The target, a DUF3850 domain-containing protein from Eubacteriales: MQFLYDKQVVVKRYSSTLGEFNRPNKTLVEVGTYECHTAESSTTTAQLQPQKKNTTDLTLYTDPEAPIKRGDILYIYELDEYDKPIMSTEFKAIADKPYKKRTQLIVSLLSEEEV

The starting design, a 77-residue minibinder: SLRMMILMMKLRKLYLKTKRLAKKYSPKLYNLLQFVVDFAHENMDEDNEEIMYRKFKIFYKIFKIIYKLVLIKIKNQ

Computed backbone of the complex, before any changes:
């Protein structure tokens, strides 16, 4: 059940193919599009790491059957009143460890920079 | 179950309506709503369907309270 999903994620993945002369060629392939929600993590990680940057970890919640894997490139959009993605709200993240539960797939998000 | 599906549909409708109104009329209530939604996602994955249903009912009550507070804000502006 897509309970409170108010955003959309487009999942892309690097795929290795063989090009001319049997050379590896990595292309970014769209895996799928899913409804989702993103939330700030409630976990506090400030322990014995004074050099850690003040970053806010994000968690993505989506369909438990979404085929998201670690390393996938995620493009996350807010939805308008017609449930269409608002392209100006694009947020890029990298999928970290996914965790599948009964009603949701839970994906930790990596951000290259914090705004 | 049918009762779970009906409750989930009611919750989603209430959430989306409340979100749109709060975003326009009260940043504080919008932030509170987003906190509750984030908390809901953190706490909704239970194996027991009856426990899940009870959690959804609690969140429905909370969203109704937030919705009423948004309406009060609108009326007082």
């Amino acid at each position: 059940m897509q309970f409170l999903y108010d955003k959309q994620v487009v999942v892309k993945r690097y795929s290795s193919t063989l090009g001319e002369f049997n050379r590896p060629n990595k292309t970014l392939v769209e895996v799928g599009t899913y409804e989702c929600h993103t939330a700030e993590s409630s976990t506090t990680t400030a322990q014995l790491q004074p050099q850690k940057k003040n970053t806010t970890d994000l968690t993505l919640y989506t369909d438990p059957e979404a085929p998201i894997k670690r390393g996938d490139i995620l493009y996350i959009y807010e939805l308008d009143e017609y449930d269409k993605p608002i392209m100006s709200t694009e947020f890029k993240a990298i999928a970290d460890k996914p965790y599948k539960k009964r009603t949701q797939l839970i994906v930790s998000l990596l951000s290259e920079e914090e705004v | 179950s049918l009762r779970m599906m009906i409750l989930m549909m009611k919750l989603r409708k209430l959430y989306l309506k409340t979100k749109r109104l709060a975003k326009k009329y009260s940043p504080k209530l919008y932030n509170l709503l987003q906190f509750v939604v984030d908390f809901a996602h953190e706490n909704m994955d239970e194996d027991n369907e009856e426990i899940m249903y009870r959690k959804f009912k609690i969140f429905y009550k909370i969203f109704k309270i937030i919705y009423k507070l948004v309406l009060i804000k609108i009326k007082n502006q």

The site combined a hydrophobic patch at the target's F3 and L4, a strand surface carrying D6, H37, Y61 and E78, and a loop from K101 to Q104. All three binder helices met the patch, the first two also reached the strands, and the end of helix 2 and the loop after it faced the target's loop. All structures and changes in binding were computed, and none was confirmed by measurement. Each substitution was made in the parent sequence, meaning the best design up to that step.

## Step 1: D45Q

The binder's loop residue D45, which hydrogen-bonded to the backbone and side chain of the target's T103, became glutamine. The predicted outcome for binding was no change, and the parent sequence stood. Q45 kept the side-chain bond and traded the backbone bond for packing against the target's K101, apparently an even exchange.

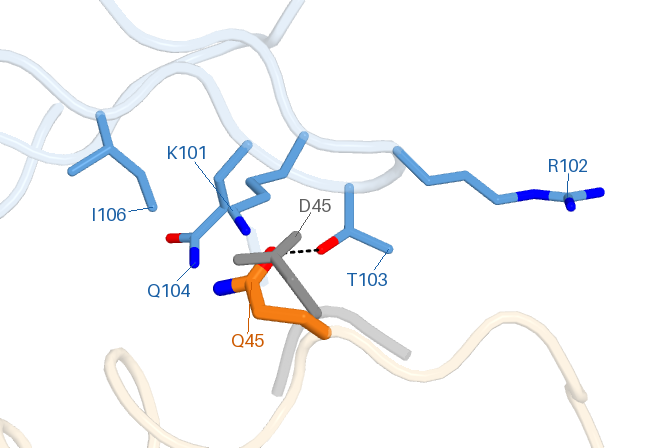
D45Q, with the old side chain gray, the new one orange and target residues, including K101 and T103, blue. Dashes in these pictures mark polar contacts in a single prediction; some don't hold up in repeat predictions, and the text doesn't count them.

## Step 2: Y15R

Y15, on binder helix 1, lay against the target's L4 and D6 and hydrogen-bonded to D6. Y15R rendered the binder less sticky in the prediction and was dropped. The variant could not be placed reliably, so its contacts were unknown. Arginine could in principle pair with D6, but probably could not replace the ring's packing.

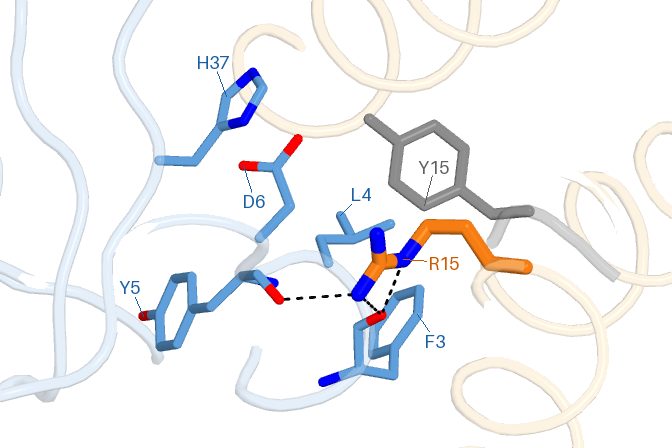
Y15R beside the target's L4, Y5 and D6.

## Step 3: D45H

Histidine replaced the binder's D45, the partner of the target's T103. After D45H, the binder was expected to bind as before, so aspartate stayed. H45 rested on the target's K101 without bonding to T103, and the binder's H41 lost a hydrogen bond to the target's Q104. New packing, including the binder's F56 against the target's M1, may have compensated.

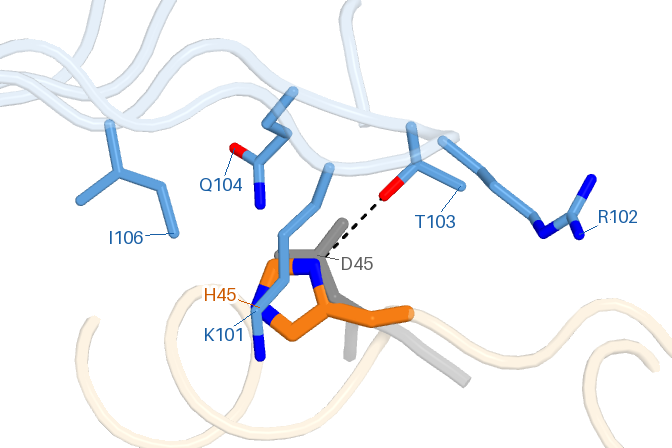
D45H beside the target's K101, R102 and T103.

## Step 4: N48D

N48D put a negative charge at a binder loop position with no lasting target contact. The predicted call was that it did nothing to binding, and it was not kept. D48 did not engage the target either, which probably explained the indifference.

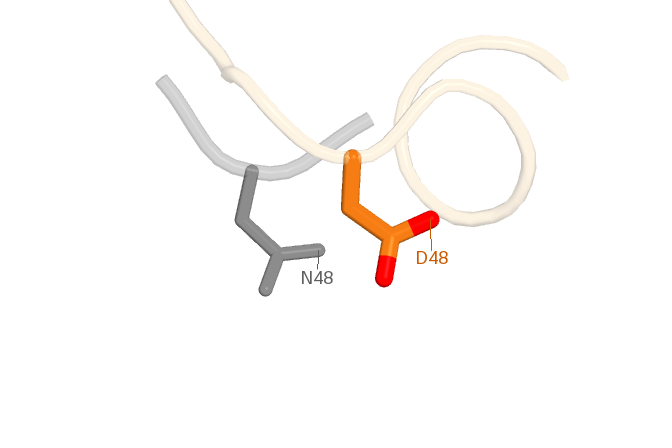
N48D, with no target residue near enough to be drawn.

## Step 5: F56M

F56, on binder helix 3, packed against the target's F3. The F56M variant's affinity was estimated to be higher than that of the parent sequence, and it became the new parent. M56 still met F3, as the binder's R12 now did, while the binder's D45 and D47 gained contacts with the target's R102 and its H41 lost a bond to the target's Q104. Removing a bulky, rigid ring may have let the binder settle more favorably.

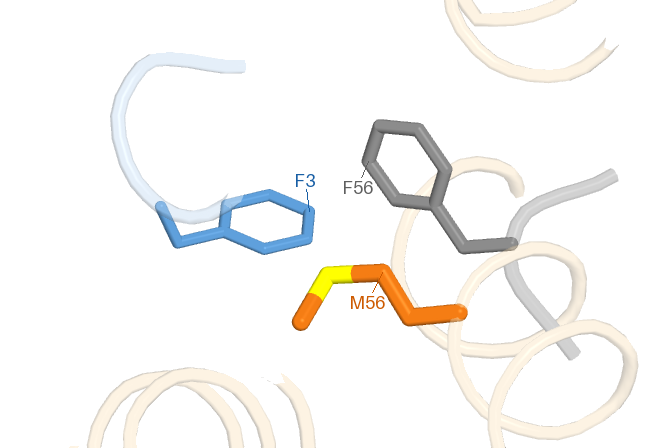
F56M beside the target's F3.

## Step 6: A40W

A40, on binder helix 2, only grazed the target's M1 and L4, and was changed to tryptophan. The computed result was essentially unchanged binding, so alanine stayed. W40 covered the target's M1, F3 and L4, but the binder's M44 came away from F3, suggesting that the ring partly displaced existing packing.

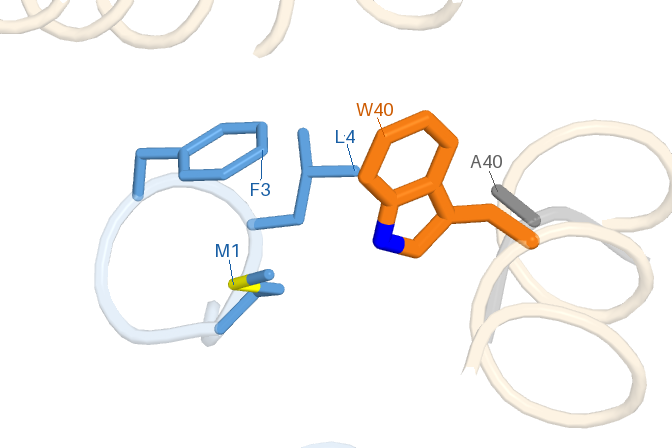
A40W beside the target's M1, F3 and L4.

## Step 7: M56S

M56S shortened the binder's methionine that lay against the target's F3. It left the modelled binder no more or less sticky, and methionine was retained. S56 hardly reached F3, while the binder's V37 gained packing against the target's L4. The benefit at position 56 therefore seemed to come more from losing phenylalanine than from methionine's own contact.

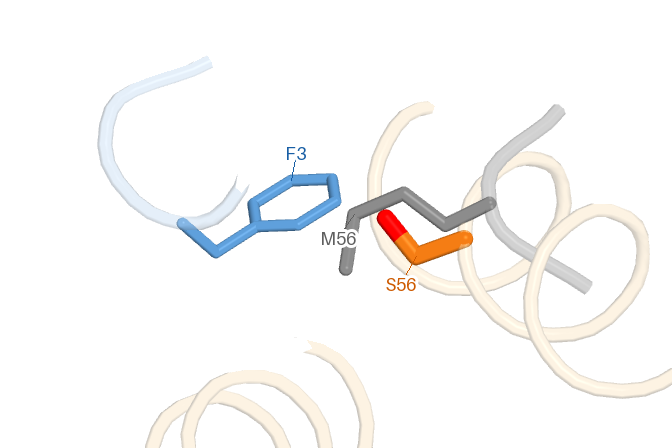
M56S beside the target's F3.

## Step 8: K23R

K23, on binder helix 1, formed a salt bridge with the target's E78. After K23R, the binder was predicted to hold about as tightly as before, and lysine stayed. R23 made the same bridge, so either positive side chain appeared to serve.

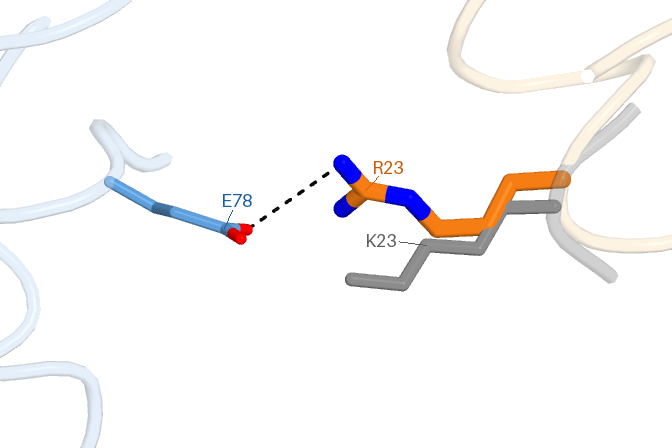
K23R beside the target's E78.

## Step 9: D45S

Serine replaced the binder's D45, which in this parent packed against the target's K101 and R102 and hydrogen-bonded to R102 and T103. The prediction was reduced binding, and the substitution was dropped. S45 made no persistent contact. Glutamine and histidine, tolerated in the earlier parent, had both reached K101, so serine was probably too short to engage this loop.

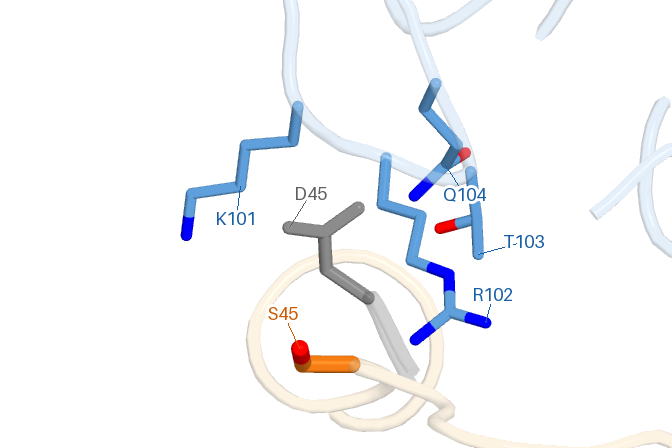
D45S beside the target's loop from K101 to Q104.

## Step 10: D47R

The binder's loop residue D47 rested against the target's R102. The D47R variant's affinity was estimated to be lower than that of the parent sequence, which stood. R47 still touched R102, so the likely cost was electrostatic: a positive charge now sat beside another where an acid had been.

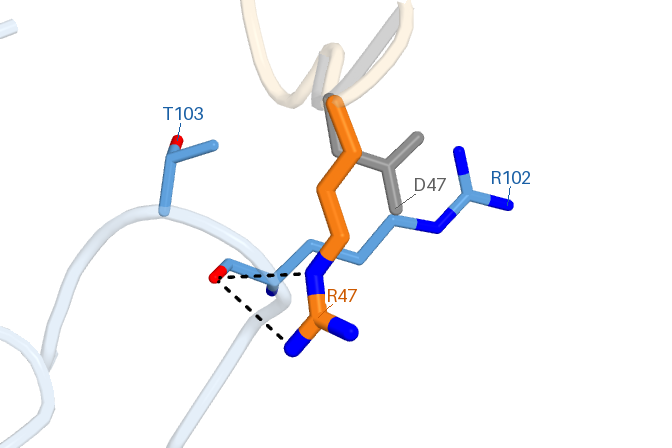
D47R beside the target's R102 and T103.

## Step 11: H41R

Arginine replaced H41 on binder helix 2, which nestled among the target's M1, L4, Y5, H37 and Y61 and bonded through its own backbone to Q104. The predicted outcome was a steep decline in binding, and histidine stayed. No dependable arrangement of the complex emerged. A long, charged side chain plausibly could not fit this largely aromatic and hydrophobic pocket.

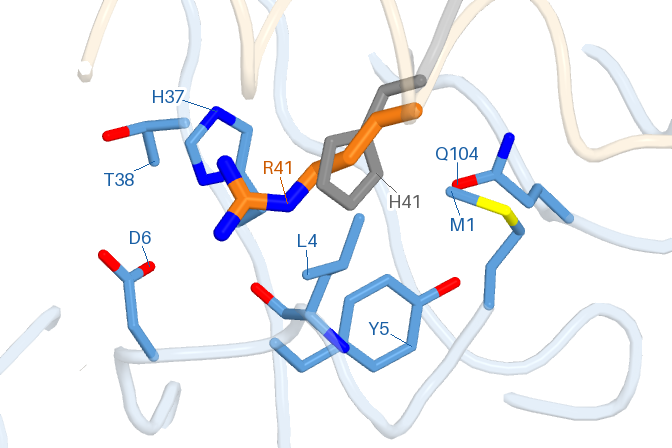
H41R laid onto the earlier design's pose, with the target's L4, Y5, H37 and Q104.

## Step 12: L16I

L16, on binder helix 1, only brushed the target's D6 and D83. L16I made the binder neither more nor less sticky in the calculation and was not adopted. I16 just skimmed D6, and with so little contact the altered branching presumably mattered little.

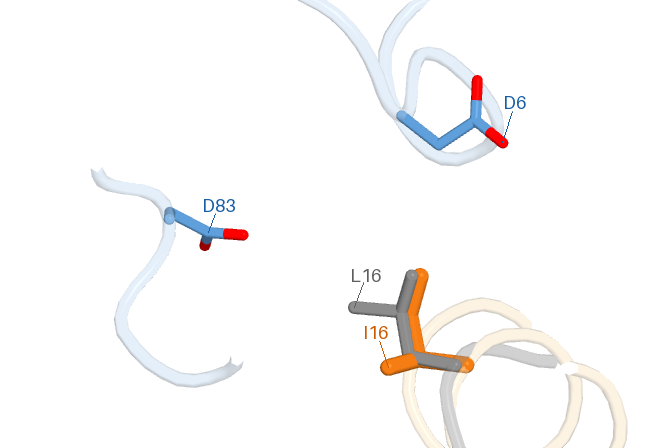
L16I beside the target's D6 and D83.

## Step 13: H41Q

Glutamine took the place of the binder's H41 in the pocket lined by the target's M1, L4, Y5, H37 and Y61. After H41Q, the binder was expected to bind more loosely, so the parent stood. Q41 hydrogen-bonded to the target's Q104 and kept L4, H37 and Y61, but lost M1 and Y5. Together with the arginine result, this suggested that the pocket preferred a compact, flat ring.

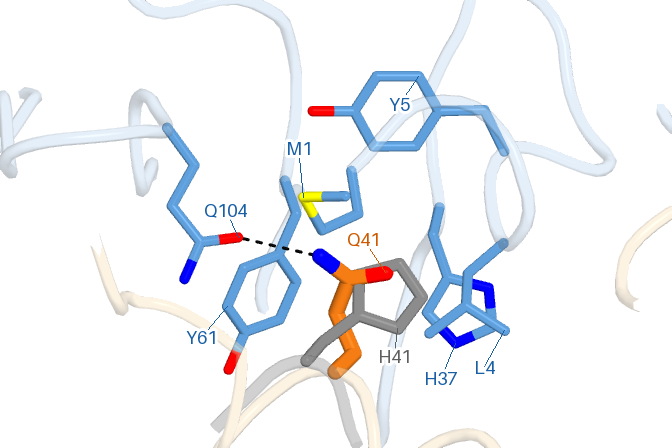
H41Q among the target's M1, L4, Y5, H37, Y61 and Q104.

## Step 14: E46L

E46L put leucine at a binder loop position that had only glancing contact with the target's T103. The predicted call was weaker binding, and it was discarded. L46 merely grazed the target's M1 and T103, while the binder's R12 and M44 each lost a contact with the target's F3. The local contacts did not explain the decline, though the loop may have shifted.

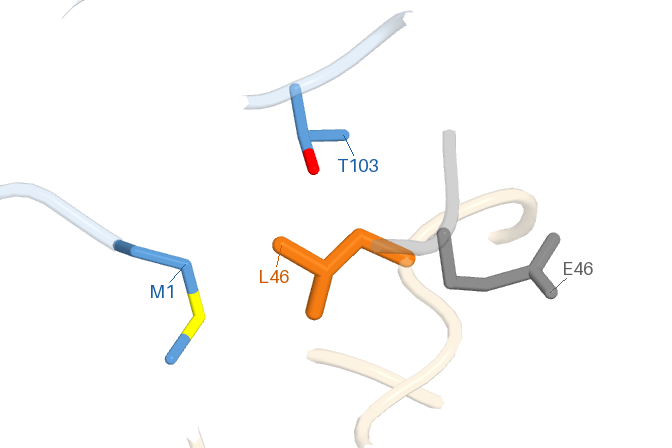
E46L beside the target's M1 and T103.

## Step 15: E42K

E42, on binder helix 2, scarcely reached the target's Y61. The E42K variant's estimated affinity exceeded that of the parent sequence, and the substitution was carried forward with F56M. K42 hydrogen-bonded to the backbone of the target's E40, and among other shifts the binder's R12 gained a salt bridge to the target's E35. Lysine could donate a bond that glutamate could not, and probably also relieved repulsion near the acidic E40.

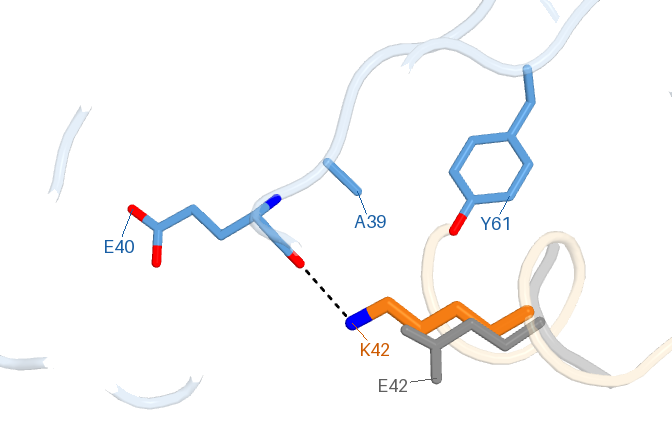
E42K beside the target's A39, E40 and Y61.

## Step 16: M52I

M52, on binder helix 3, lay against the target's F3 and was changed to isoleucine. The computed outcome was an improvement in binding, and M52I joined the parent sequence. I52 only lightly touched F3, so added contact did not explain the gain. As at position 56, a less intrusive side chain may have eased crowding around F3.

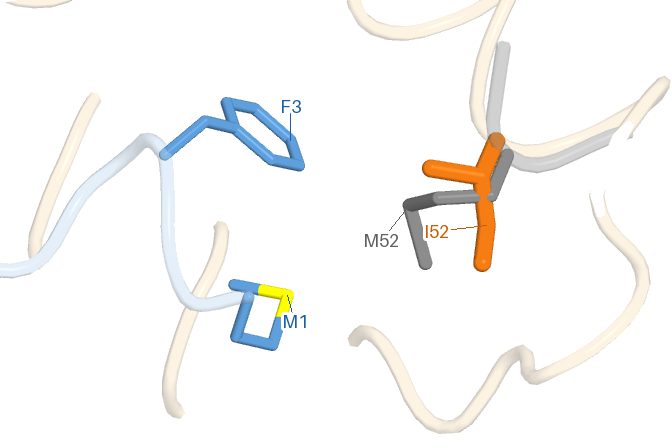
M52I beside the target's M1 and F3.

## Step 17: K17D

K17, on binder helix 1, leaned on the target's E81. K17D rendered the modelled binder far less sticky and was rejected. D17 had no stable partner, the binder's L16 lost its packing against the target's D80 and E81, and the binder's R12 lost its bridge to E35. The new acid was probably repelled by this acidic loop, disturbing neighboring contacts along the helix.

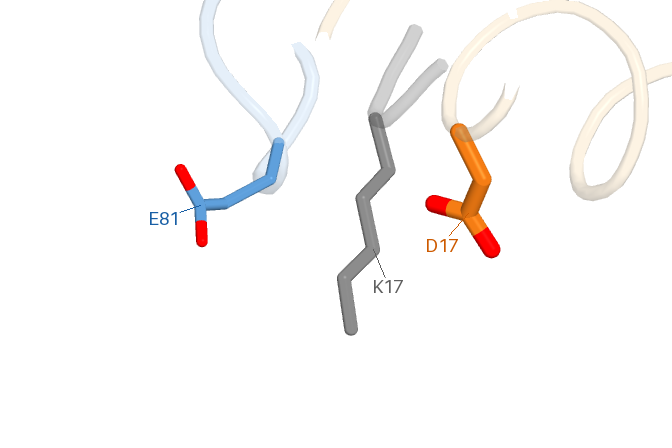
K17D beside the target's E81.

## Step 18: D38S

Serine replaced D38 on binder helix 2, which hydrogen-bonded to the target's H37 and packed against A39. The prediction was sharply reduced binding, and aspartate stayed. S38 hardly reached either residue, and the binder's R12 again lost its bridge to the target's E35. Serine likely lacked the reach and charge to hold H37.

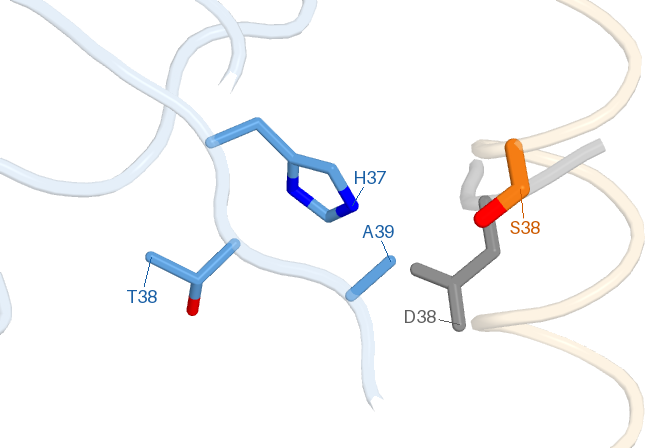
D38S beside the target's H37, T38 and A39.

## The resulting design

The best design was F56M+E42K+M52I, with a confidently modelled interface and predicted binding far better than that of the start.

Its sequence: SLRMMILMMKLRKLYLKTKRLAKKYSPKLYNLLQFVVDFAHKNMDEDNEEIIYRKMKIFYKIFKIIYKLVLIKIKNQ

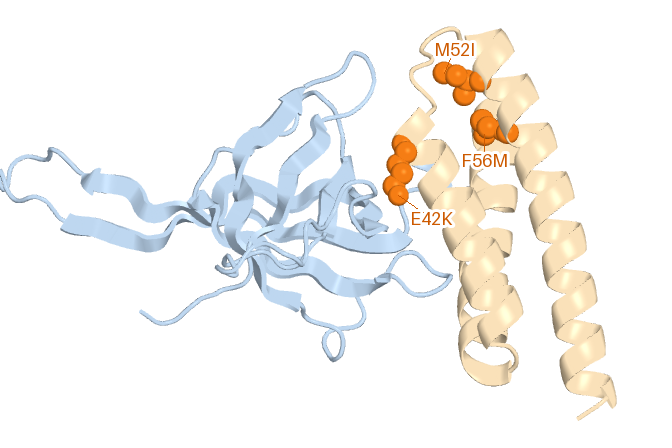
The final complex, with the target pale blue, the binder pale orange and the side chains that differ from the start as orange spheres.

The predictions favored a hydrophobic but uncrowded surface around the target's F3 and L4, supplied by the binder's M8, L11, V37, M56, F59 and F63. Methionine or serine suited position 56 and isoleucine suited 52, while extra bulk at 40 bought nothing. On the target's strands and the adjoining pocket, they favored a binder with histidine at 41, aspartate at 38 to bond with H37, and tyrosine at 15 against D6.

Around that center, the predictions favored complementary charge. The binder's R12, K17, K19, R20 and K42 faced the target's acidic residues, while its D45 and D47 met the basic loop at K101 and R102, with position 45 apparently needing a polar side chain long enough to reach it. The changes to avoid were an acid at binder position 17, arginine at 47, leucine at 46, shortening 38 or 45 to serine, and giving up the rings at 15 and 41.